# Side-chain replacements in a minibinder against a DUF2480 family protein

An aspartate on a loop, followed closely by an exposed isoleucine, marks the site studied here on a DUF2480 family protein from Cyclobacteriaceae. The binder is a helical protein of 78 residues. All structures and binding outcomes below are computed predictions, not measurements.

Target sequence: MSEIVNRVASSPIITIDLETFYREEERVGFDLKEFLFQELVLREKEFRADLNKIDWDQYKGKLVAIFCSADAIVPNWAFMLVGTYLSKAGVEFVIGGMDDLEQYLFEKAISQVNPRDYENRPVVIKGCSKYPVPLYAYGRIQSIIQPYAKSIMYGEPCSTVPLYKAPK

Starting binder: DEELIELLENGDPREQLDEVMEYLKEKYGKDDEENDEVIDEFFDYFRGYFREHPRFNEDQREYFLRHLRRLLRYLERR

Predicted complex (target, then binder):
């Protein structure tokens, strides 16, 4: 009997479902375009005054991306200043677009994975059907587990695509 | 102001920032506080930008000139 057959038979498959990491909170964009003068520059004094008028409690329980959709010159401190108000309100945010927010959320969740749980195990990374999982998350989970996993496959239980097999 | 753009395409705008700023303030900022402030904000930004990007290259020149052209279009409307 080949040792390969015995190892497959004795190693139960672990399935990773990346949809379990999806955060369901509402995503909100905070776009600095609305504070620009003529879509050219930020006027610092006016910008600070405008931010002070905002009811920041409206963002509680939401996930925020801070960006500027206009092709204007916006200094880094302006994005950071918005961040100070959101932090004070206990609101999670990124400085970046909506795609950056999704990457951050999945990175944060995936970073909690203990790769030793996959030591010498065959792993299936399940395809997604319900939630929009960014391609970033697939690469990230793969990079974390590949140094430990016996093998990695992609797909559904009945239809997998083999990707990696550890050397013996 | 195409002459100004042409000069900066062949030079190092980092070395000429103050001169360009003073030119624009004299031409467009005199007797117009709003223009004067906008010019100040523009050049304060790029002083910081070039300080953070000490290895000047063509991508940075194009970035600066693109925004300078936008500033000039705004100033010329007034």
């Amino acid at each position: 009997m080949s040792e390969i057959v015995n190892r497959v038979a004795s190693s139960p498959i672990i399935t990773i479902d990346l949809e379990t990491f999806y955060r369901e909170e509402e995503r909100v964009g905070f776009d600095l375009k609305e504070f620009l003068f003529q879509e050219l520059v930020l006027r610092e004094k006016e910008f600070r005054a405008d931010l002070n008028k905002i009811d920041w409690d409206q963002y509680k329980g939401k996930l925020v991306a801070i960006f500027c959709s206009a092709d204007a010159i916006v200094p880094n401190w302006a994005f950071m200043l918005v961040g100070t108000y959101l932090s004070k309100a206990g609101v999670e945010f990124v400085i970046g677009g909506m795609d950056d927010l999704e990457q951050y959320l999945f990175e944060k969740a995936i970073s909690q994975v203990n790769p030793r749980d996959y030591e010498n195990r065959p792993v299936v990374i399940k395809g997604c059907s319900k939630y929009p999982v960014p391609l970033y998350a697939y690469g990230r989970i793969q990079s974390i587990i590949q140094p430990y996993a016996k093998s990695i496959m992609y797909g559904e239980p009945c239809s997998t695509v083999p990707l990696y097999k550890a050397p013996k | 102001d195409e002459e100004l753009i042409e000069l900066l395409e062949n030079g190092d705008p980092r070395e000429q920032l103050d001169e360009v700023m003073e030119y624009l303030k004299e031409k467009y900022g005199k007797d117009d506080e709003e223009n004067d402030e906008v010019i100040d904000e523009f050049f304060d930004y790029f002083r910081g930008y070039f300080r953070e990007h000490p290895r000047f290259n063509e991508d940075q020149r194009e970035y600066f000139l693109r925004h300078l052209r936008r500033l000039l279009r705004y100033l010329e409307r007034r």

The binder's third helix initially lies against target Phe37, Val41, Arg43 and Ile73 to Pro75. Its fourth helix meets target Phe37 to Leu40 and Asp71 to Ile73. Each step is made on, and compared with, the reference, meaning the best design so far.

## Leucine in place of Glu41, arginine in place of Tyr63

Binder Glu41 rests on target Val41, and binder Tyr63 only grazes target Ile73. With both replaced, predicted binding is improved, and this design becomes the reference. Leu41 packs against target Val41 and Arg43, while Arg63 forms a salt bridge with target Asp71 and lies against Ile73. Binder Tyr45 gains a hydrogen bond to the target's Leu42 backbone. Better nonpolar packing and charge pairing are both plausible causes, and neither replacement can be credited alone.

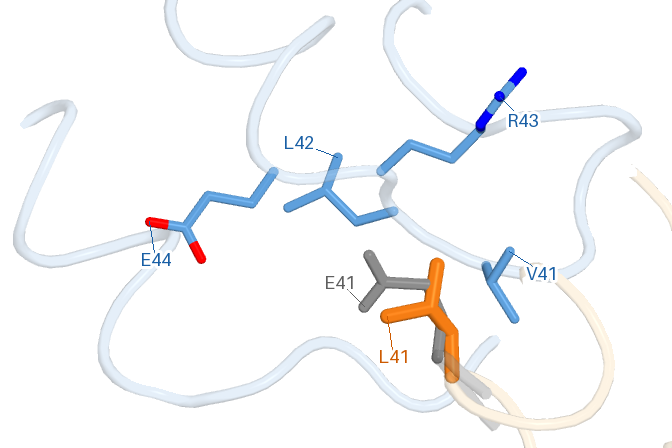
Leucine in place of Glu41 near target Val41, Leu42, Arg43 and Glu44, with the old side chain gray, the new one orange and target residues blue. Here and below, any dashes link polar atoms that lie close in one sampled model; the description keeps to bonds found in a majority of the models.

## Isoleucine in place of Glu37

Binder Glu37 forms a salt bridge with target Arg43, though it also lies near the like charge of target Glu46. The isoleucine variant ranks lower. Ile37 makes no lasting contact with the target, which suggests that the salt bridge is worth more than relief from the repulsion.

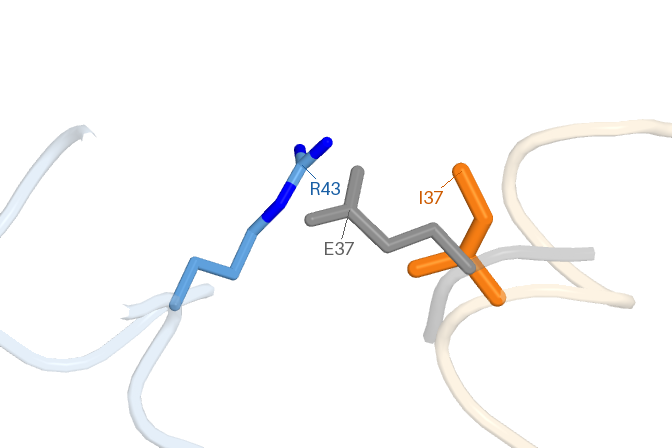
Isoleucine in place of Glu37, with target Arg43.

## Lysine in place of Arg70

Binder Arg70 donates a hydrogen bond to the backbone of target Asp71. Lysine is predicted to be tolerated, and the reference stays. Lys70 keeps that bond and leans on target Leu40, as suits another long, basic side chain.

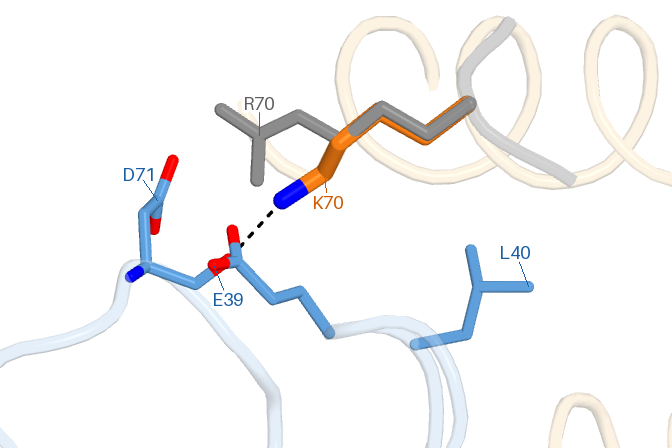
Lysine in place of Arg70, with target Glu39, Leu40 and Asp71.

## Arginine in place of Phe42

In the reference, binder Phe42 only brushes target Val41. The arginine variant is far less likely to bind, by the model, which finds no reliable placement for it. So light a contact does not explain the loss. The ring may support the binder's own helix packing, where a buried charge would be costly.

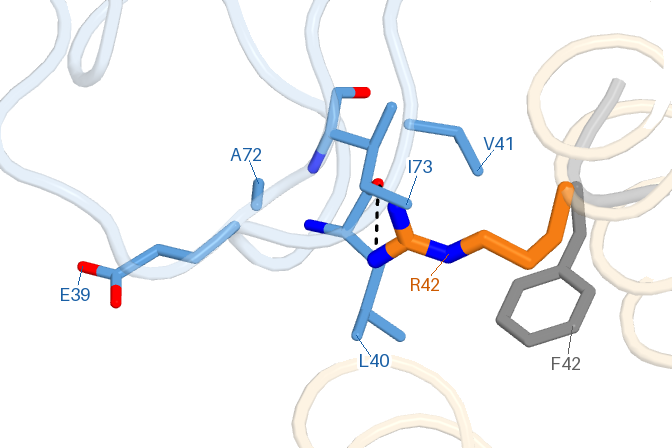
Arginine in place of Phe42, with target Glu39, Leu40, Val41, Ala72 and Ile73.

## Leucine in place of Arg66

Binder Arg66 forms a salt bridge with target Asp71. The predicted effect of leucine is strongly negative. Leu66 hardly reaches the aspartate, and binder Tyr45 loses its hold on target Val41 and Leu42. The missing charge pair is the likely cause.

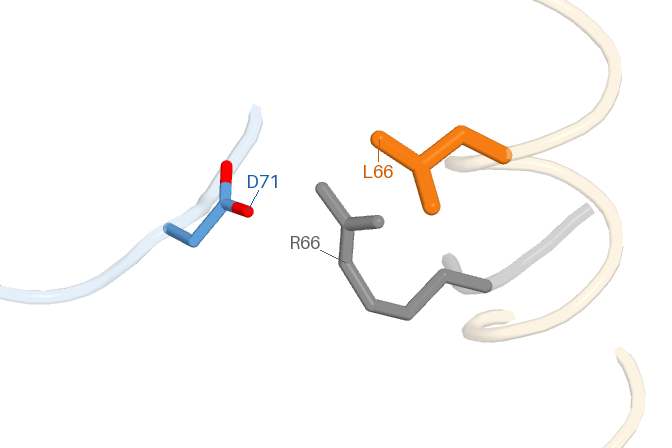
Leucine in place of Arg66, with target Asp71.

## Leucine in place of Arg70

This step returns to binder Arg70, which bonds to the target's Asp71 backbone. With leucine, predicted binding is essentially unchanged, and arginine stays. Leu70 just skims target Leu40, but binder Arg63 now bonds to the Asp71 backbone and binder Leu71 packs against Leu40. These neighbours may compensate, making the charge here dispensable.

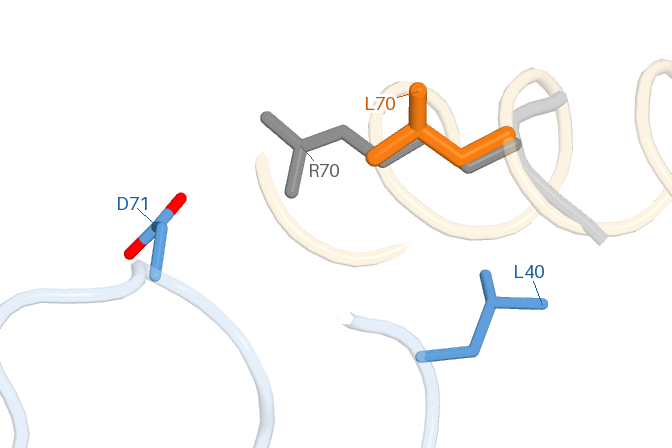
Leucine in place of Arg70, with target Leu40 and Asp71.

## Arginine in place of Glu52, tryptophan in place of Tyr74

Binder Glu52 hydrogen-bonds to target Asn76, and binder Tyr74 sits against target Phe37, Gln38 and Leu40. Together the replacements are predicted to be damaging. Arg52 loses the hydrogen bond, while Trp74 reaches only the partners tyrosine already had. The lost bond or the bulkier ring could be responsible.

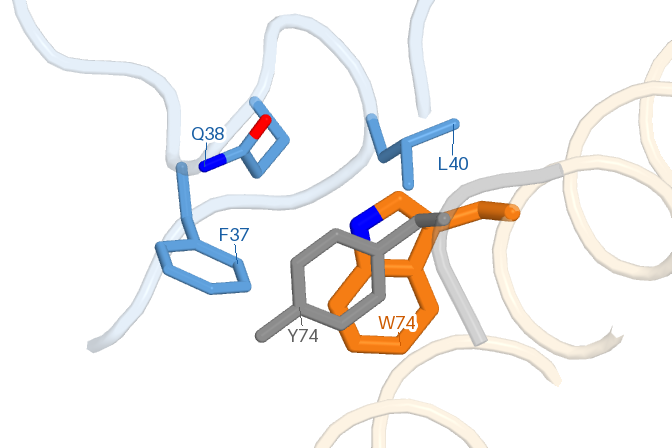
Tryptophan in place of Tyr74, with target Phe37, Gln38 and Leu40.

## Phenylalanine in place of Leu41

Binder Leu41 packs against target Val41 and Arg43. Phenylalanine reduces predicted binding. The ring spreads over target Val41, Leu42, Ile73 and Pro75 but leaves Arg43, and binder Tyr45 loses its bond to the Leu42 backbone. The larger side chain may intrude on space that the tyrosine uses better.

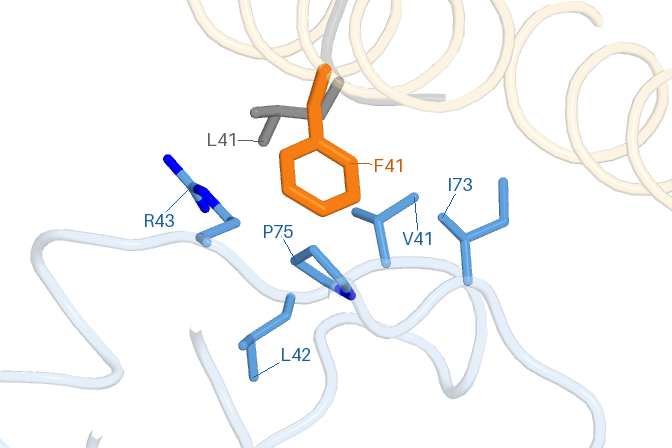
Phenylalanine in place of Leu41, with target Val41, Leu42, Arg43, Ile73 and Pro75.

## Methionine in place of Glu34

Binder Glu34 lies against target Phe37. The methionine variant ranks level with the reference and is not kept. Met34 touches target Phe37 and Arg43, while binder Tyr45 shifts from target Val41 and Leu42 toward Val74. Gains and losses may cancel.

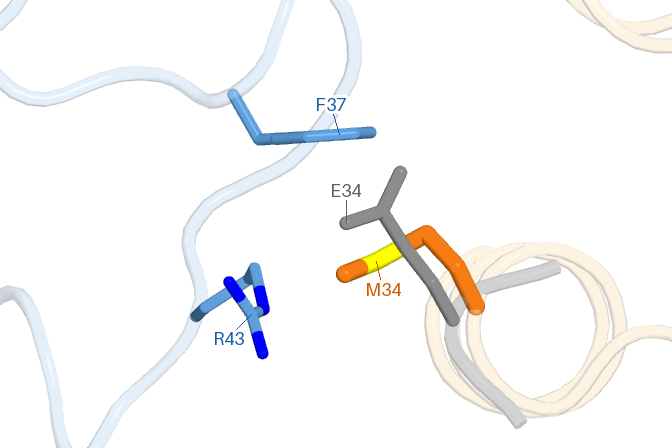
Methionine in place of Glu34, with target Phe37 and Arg43.

## Methionine in place of Leu41, histidine in place of Arg63

Binder Leu41 contacts target Val41 and Arg43, and binder Arg63 pairs with target Asp71 and rests on Ile73. The double variant ranks far lower, and its position on the target is uncertain. Histidine is shorter than arginine and mostly uncharged, and methionine is more flexible than leucine. Either difference could contribute.

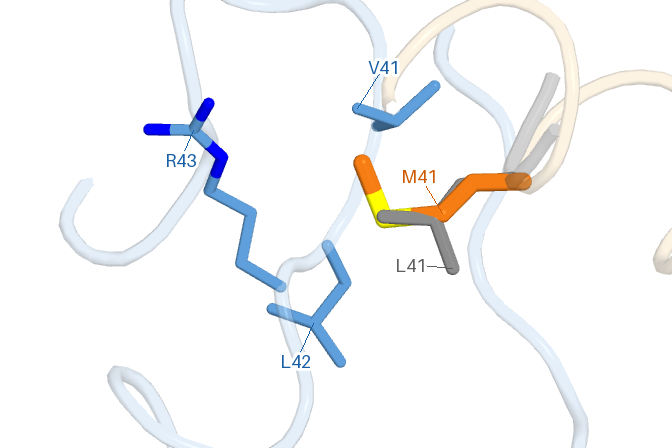
Methionine in place of Leu41, with target Val41, Leu42 and Arg43.

## Glutamine in place of Phe46

Binder Phe46 packs against target Ile73. Glutamine is predicted to be advantageous and is carried into a new reference. Gln46 scarcely meets Ile73, which binder His67 now contacts, and binder Arg63 loses its contacts with target Asp71 and Ile73. These shifts do not explain the gain, although a slimmer side chain might let the helices settle more easily.

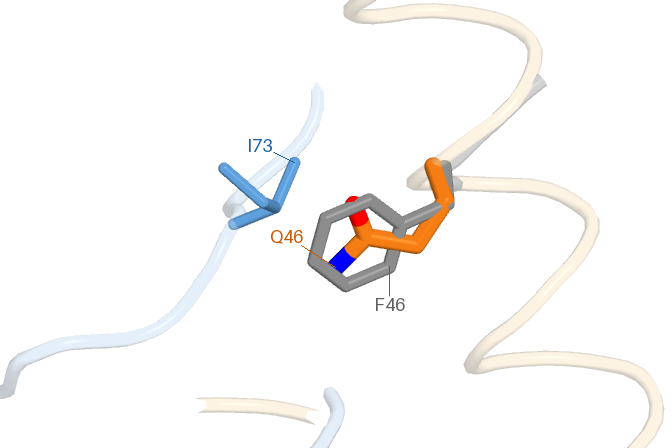
Glutamine in place of Phe46, with target Ile73.

## Asparagine in place of His67

Binder His67 hydrogen-bonds to the backbone and side chain of target Asp71 and packs along Asp71, Ala72 and Ile73. The asparagine variant is more likely to bind, by the model, and becomes the reference. Asn67 retains only the backbone bond, but binder Arg63 regains its salt bridge with Asp71 and bonds to the backbone of Asp71 and Ala72. The smaller residue probably gives the arginine room to reach the loop.

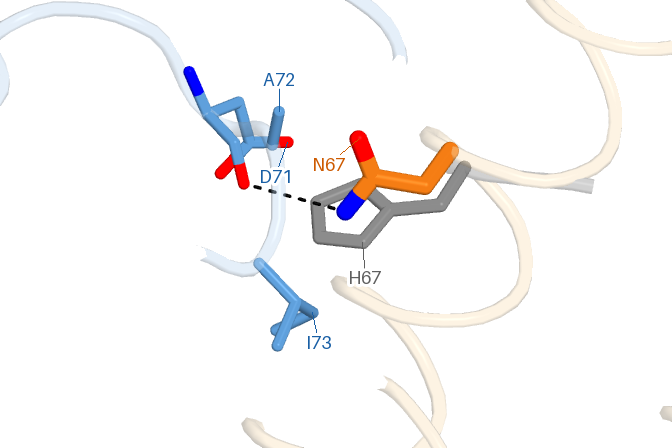
Asparagine in place of His67, with target Asp71, Ala72 and Ile73.

## Arginine in place of Met21

Met21, on the binder's second helix, has no persistent contact with the target. Arginine leaves predicted binding about the same and is not adopted. It too stays clear of the target, which probably accounts for the result.

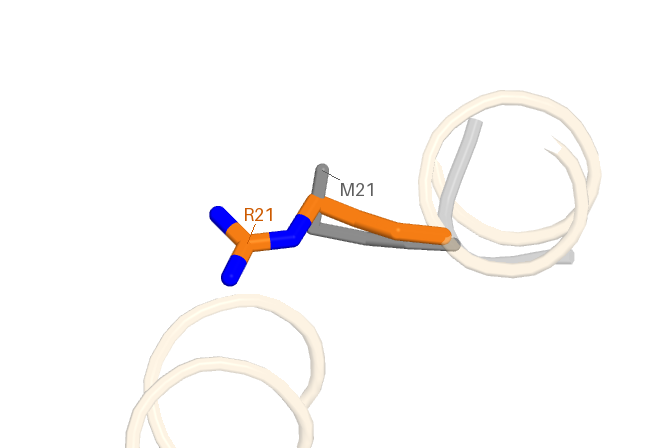
Arginine in place of Met21, with no target residue close enough to be drawn.

## Glutamate in place of Gly48

Binder Gly48, on the third helix, makes no stable target contact. The predicted effect of glutamate is neutral, so glycine remains. Glu48 only grazes target Pro75, whose nonpolar ring offers a carboxylate little.

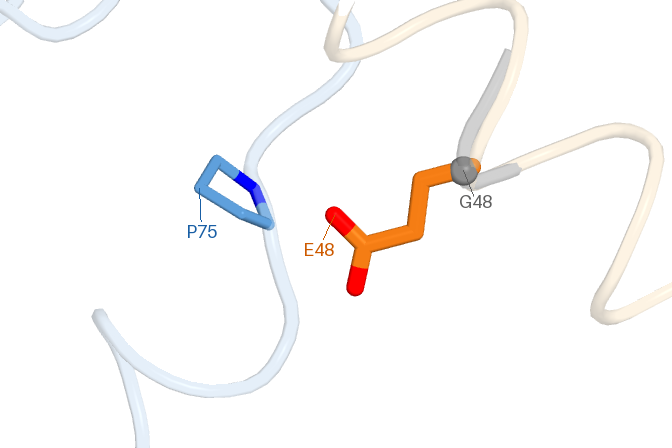
Glutamate in place of Gly48, with target Pro75.

## Arginine in place of Glu34, aspartate in place of Glu52

Binder Glu34 rests on target Phe37, and binder Glu52 bonds to target Asn76. The pair of replacements is predicted to be tolerated, without displacing the reference. Both contacts survive, although Arg34 brings its charge near target Arg43. Position 34 appears to contribute through its carbon chain, which glutamate, methionine and arginine all supply.

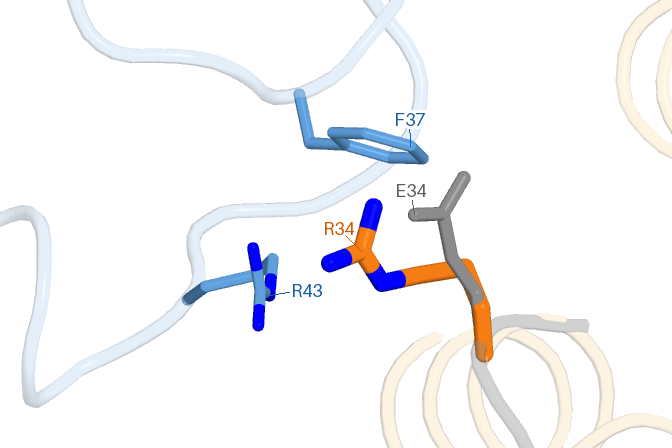
Arginine in place of Glu34, with target Phe37 and Arg43.

## Asparagine in place of Asp12

Asp12 lies in a binder loop away from the interface. The asparagine variant ranks alongside the reference, which is retained. Asn12 also makes no steady target contact, so the charge here seems to matter little.

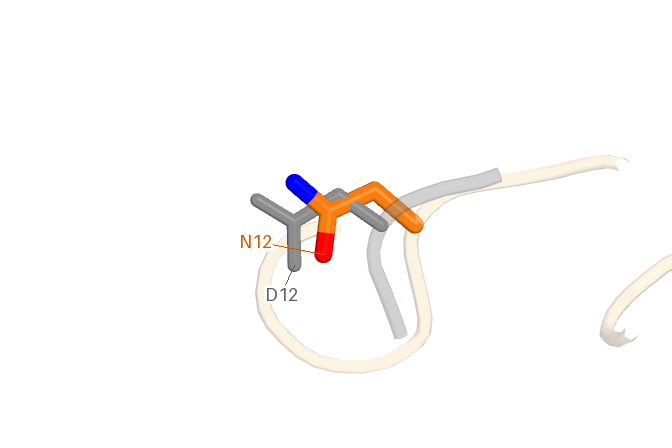
Asparagine in place of Asp12, with no target residue close enough to be drawn.

## Isoleucine in place of Val38

Binder Val38 packs against target Phe37 and Val41. Predicted binding is about unchanged with isoleucine, and valine is kept. Ile38 additionally reaches target Arg43, which also gains a salt bridge from binder Glu34. Either branched side chain apparently covers this patch adequately.

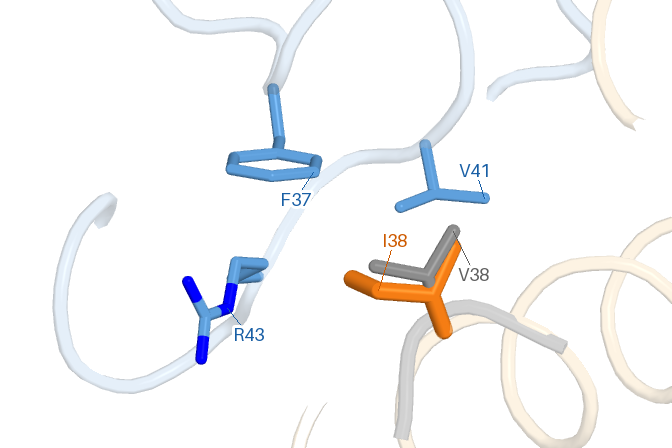
Isoleucine in place of Val38, with target Phe37, Val41 and Arg43.

## Glutamine in place of Asn10, leucine in place of Gln16

Asn10 and Gln16, on the binder's first and second helices, do not engage the target. Replacing both has no clear predicted effect, and the reference stands. Neither new side chain finds a lasting target contact, consistent with that outcome.

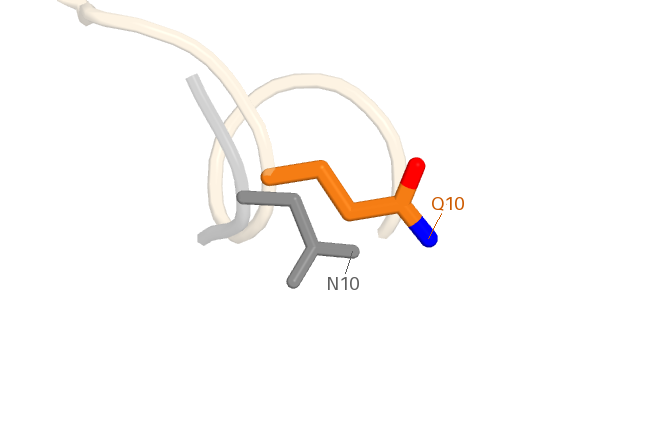
Glutamine in place of Asn10, with no target residue close enough to be drawn.

## The resulting design

The best design carries leucine in place of Glu41, glutamine in place of Phe46, arginine in place of Tyr63 and asparagine in place of His67. It is far more likely to bind than the start, by the model, and its interface is predicted with confidence.

Final binder: DEELIELLENGDPREQLDEVMEYLKEKYGKDDEENDEVIDLFFDYQRGYFREHPRFNEDQRERFLRNLRRLLRYLERR

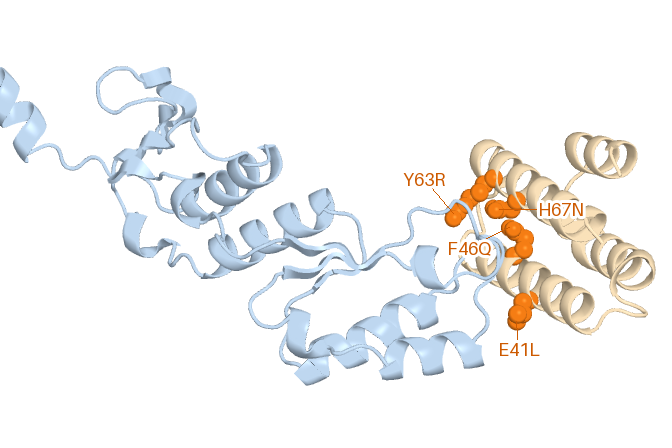
The whole final complex, with the target pale blue, the binder pale orange and side chains that differ from the start as orange spheres.

## What the predictions favor at this site

Around target Asp71, the predictions favor long, basic side chains. Binder Arg66 supplies a salt bridge, and Arg63 pairs with the same aspartate and bonds to the loop backbone. Nearby, smaller polar residues, Gln46 and Asn67, are preferred to the original rings. Binder position 70 is permissive, accepting lysine or leucine.

Along the target loop from Phe37 to Arg43, the favored design offers mostly nonpolar packing: valine or isoleucine at binder position 38, leucine at 41, and Tyr45, Leu71 and Tyr74. An acid at binder position 37 pairs with target Arg43, and another at 52 bonds to target Asn76.

The predictions argue against swapping binder Glu37 or Arg66 for an aliphatic residue, putting arginine at 42, or enlarging 41 to phenylalanine. Methionine at 41 with histidine at 63, and arginine at 52 with tryptophan at 74, are disfavored as pairs. The replacements tried away from the interface change little, and added contacts alone do not reliably improve predicted binding.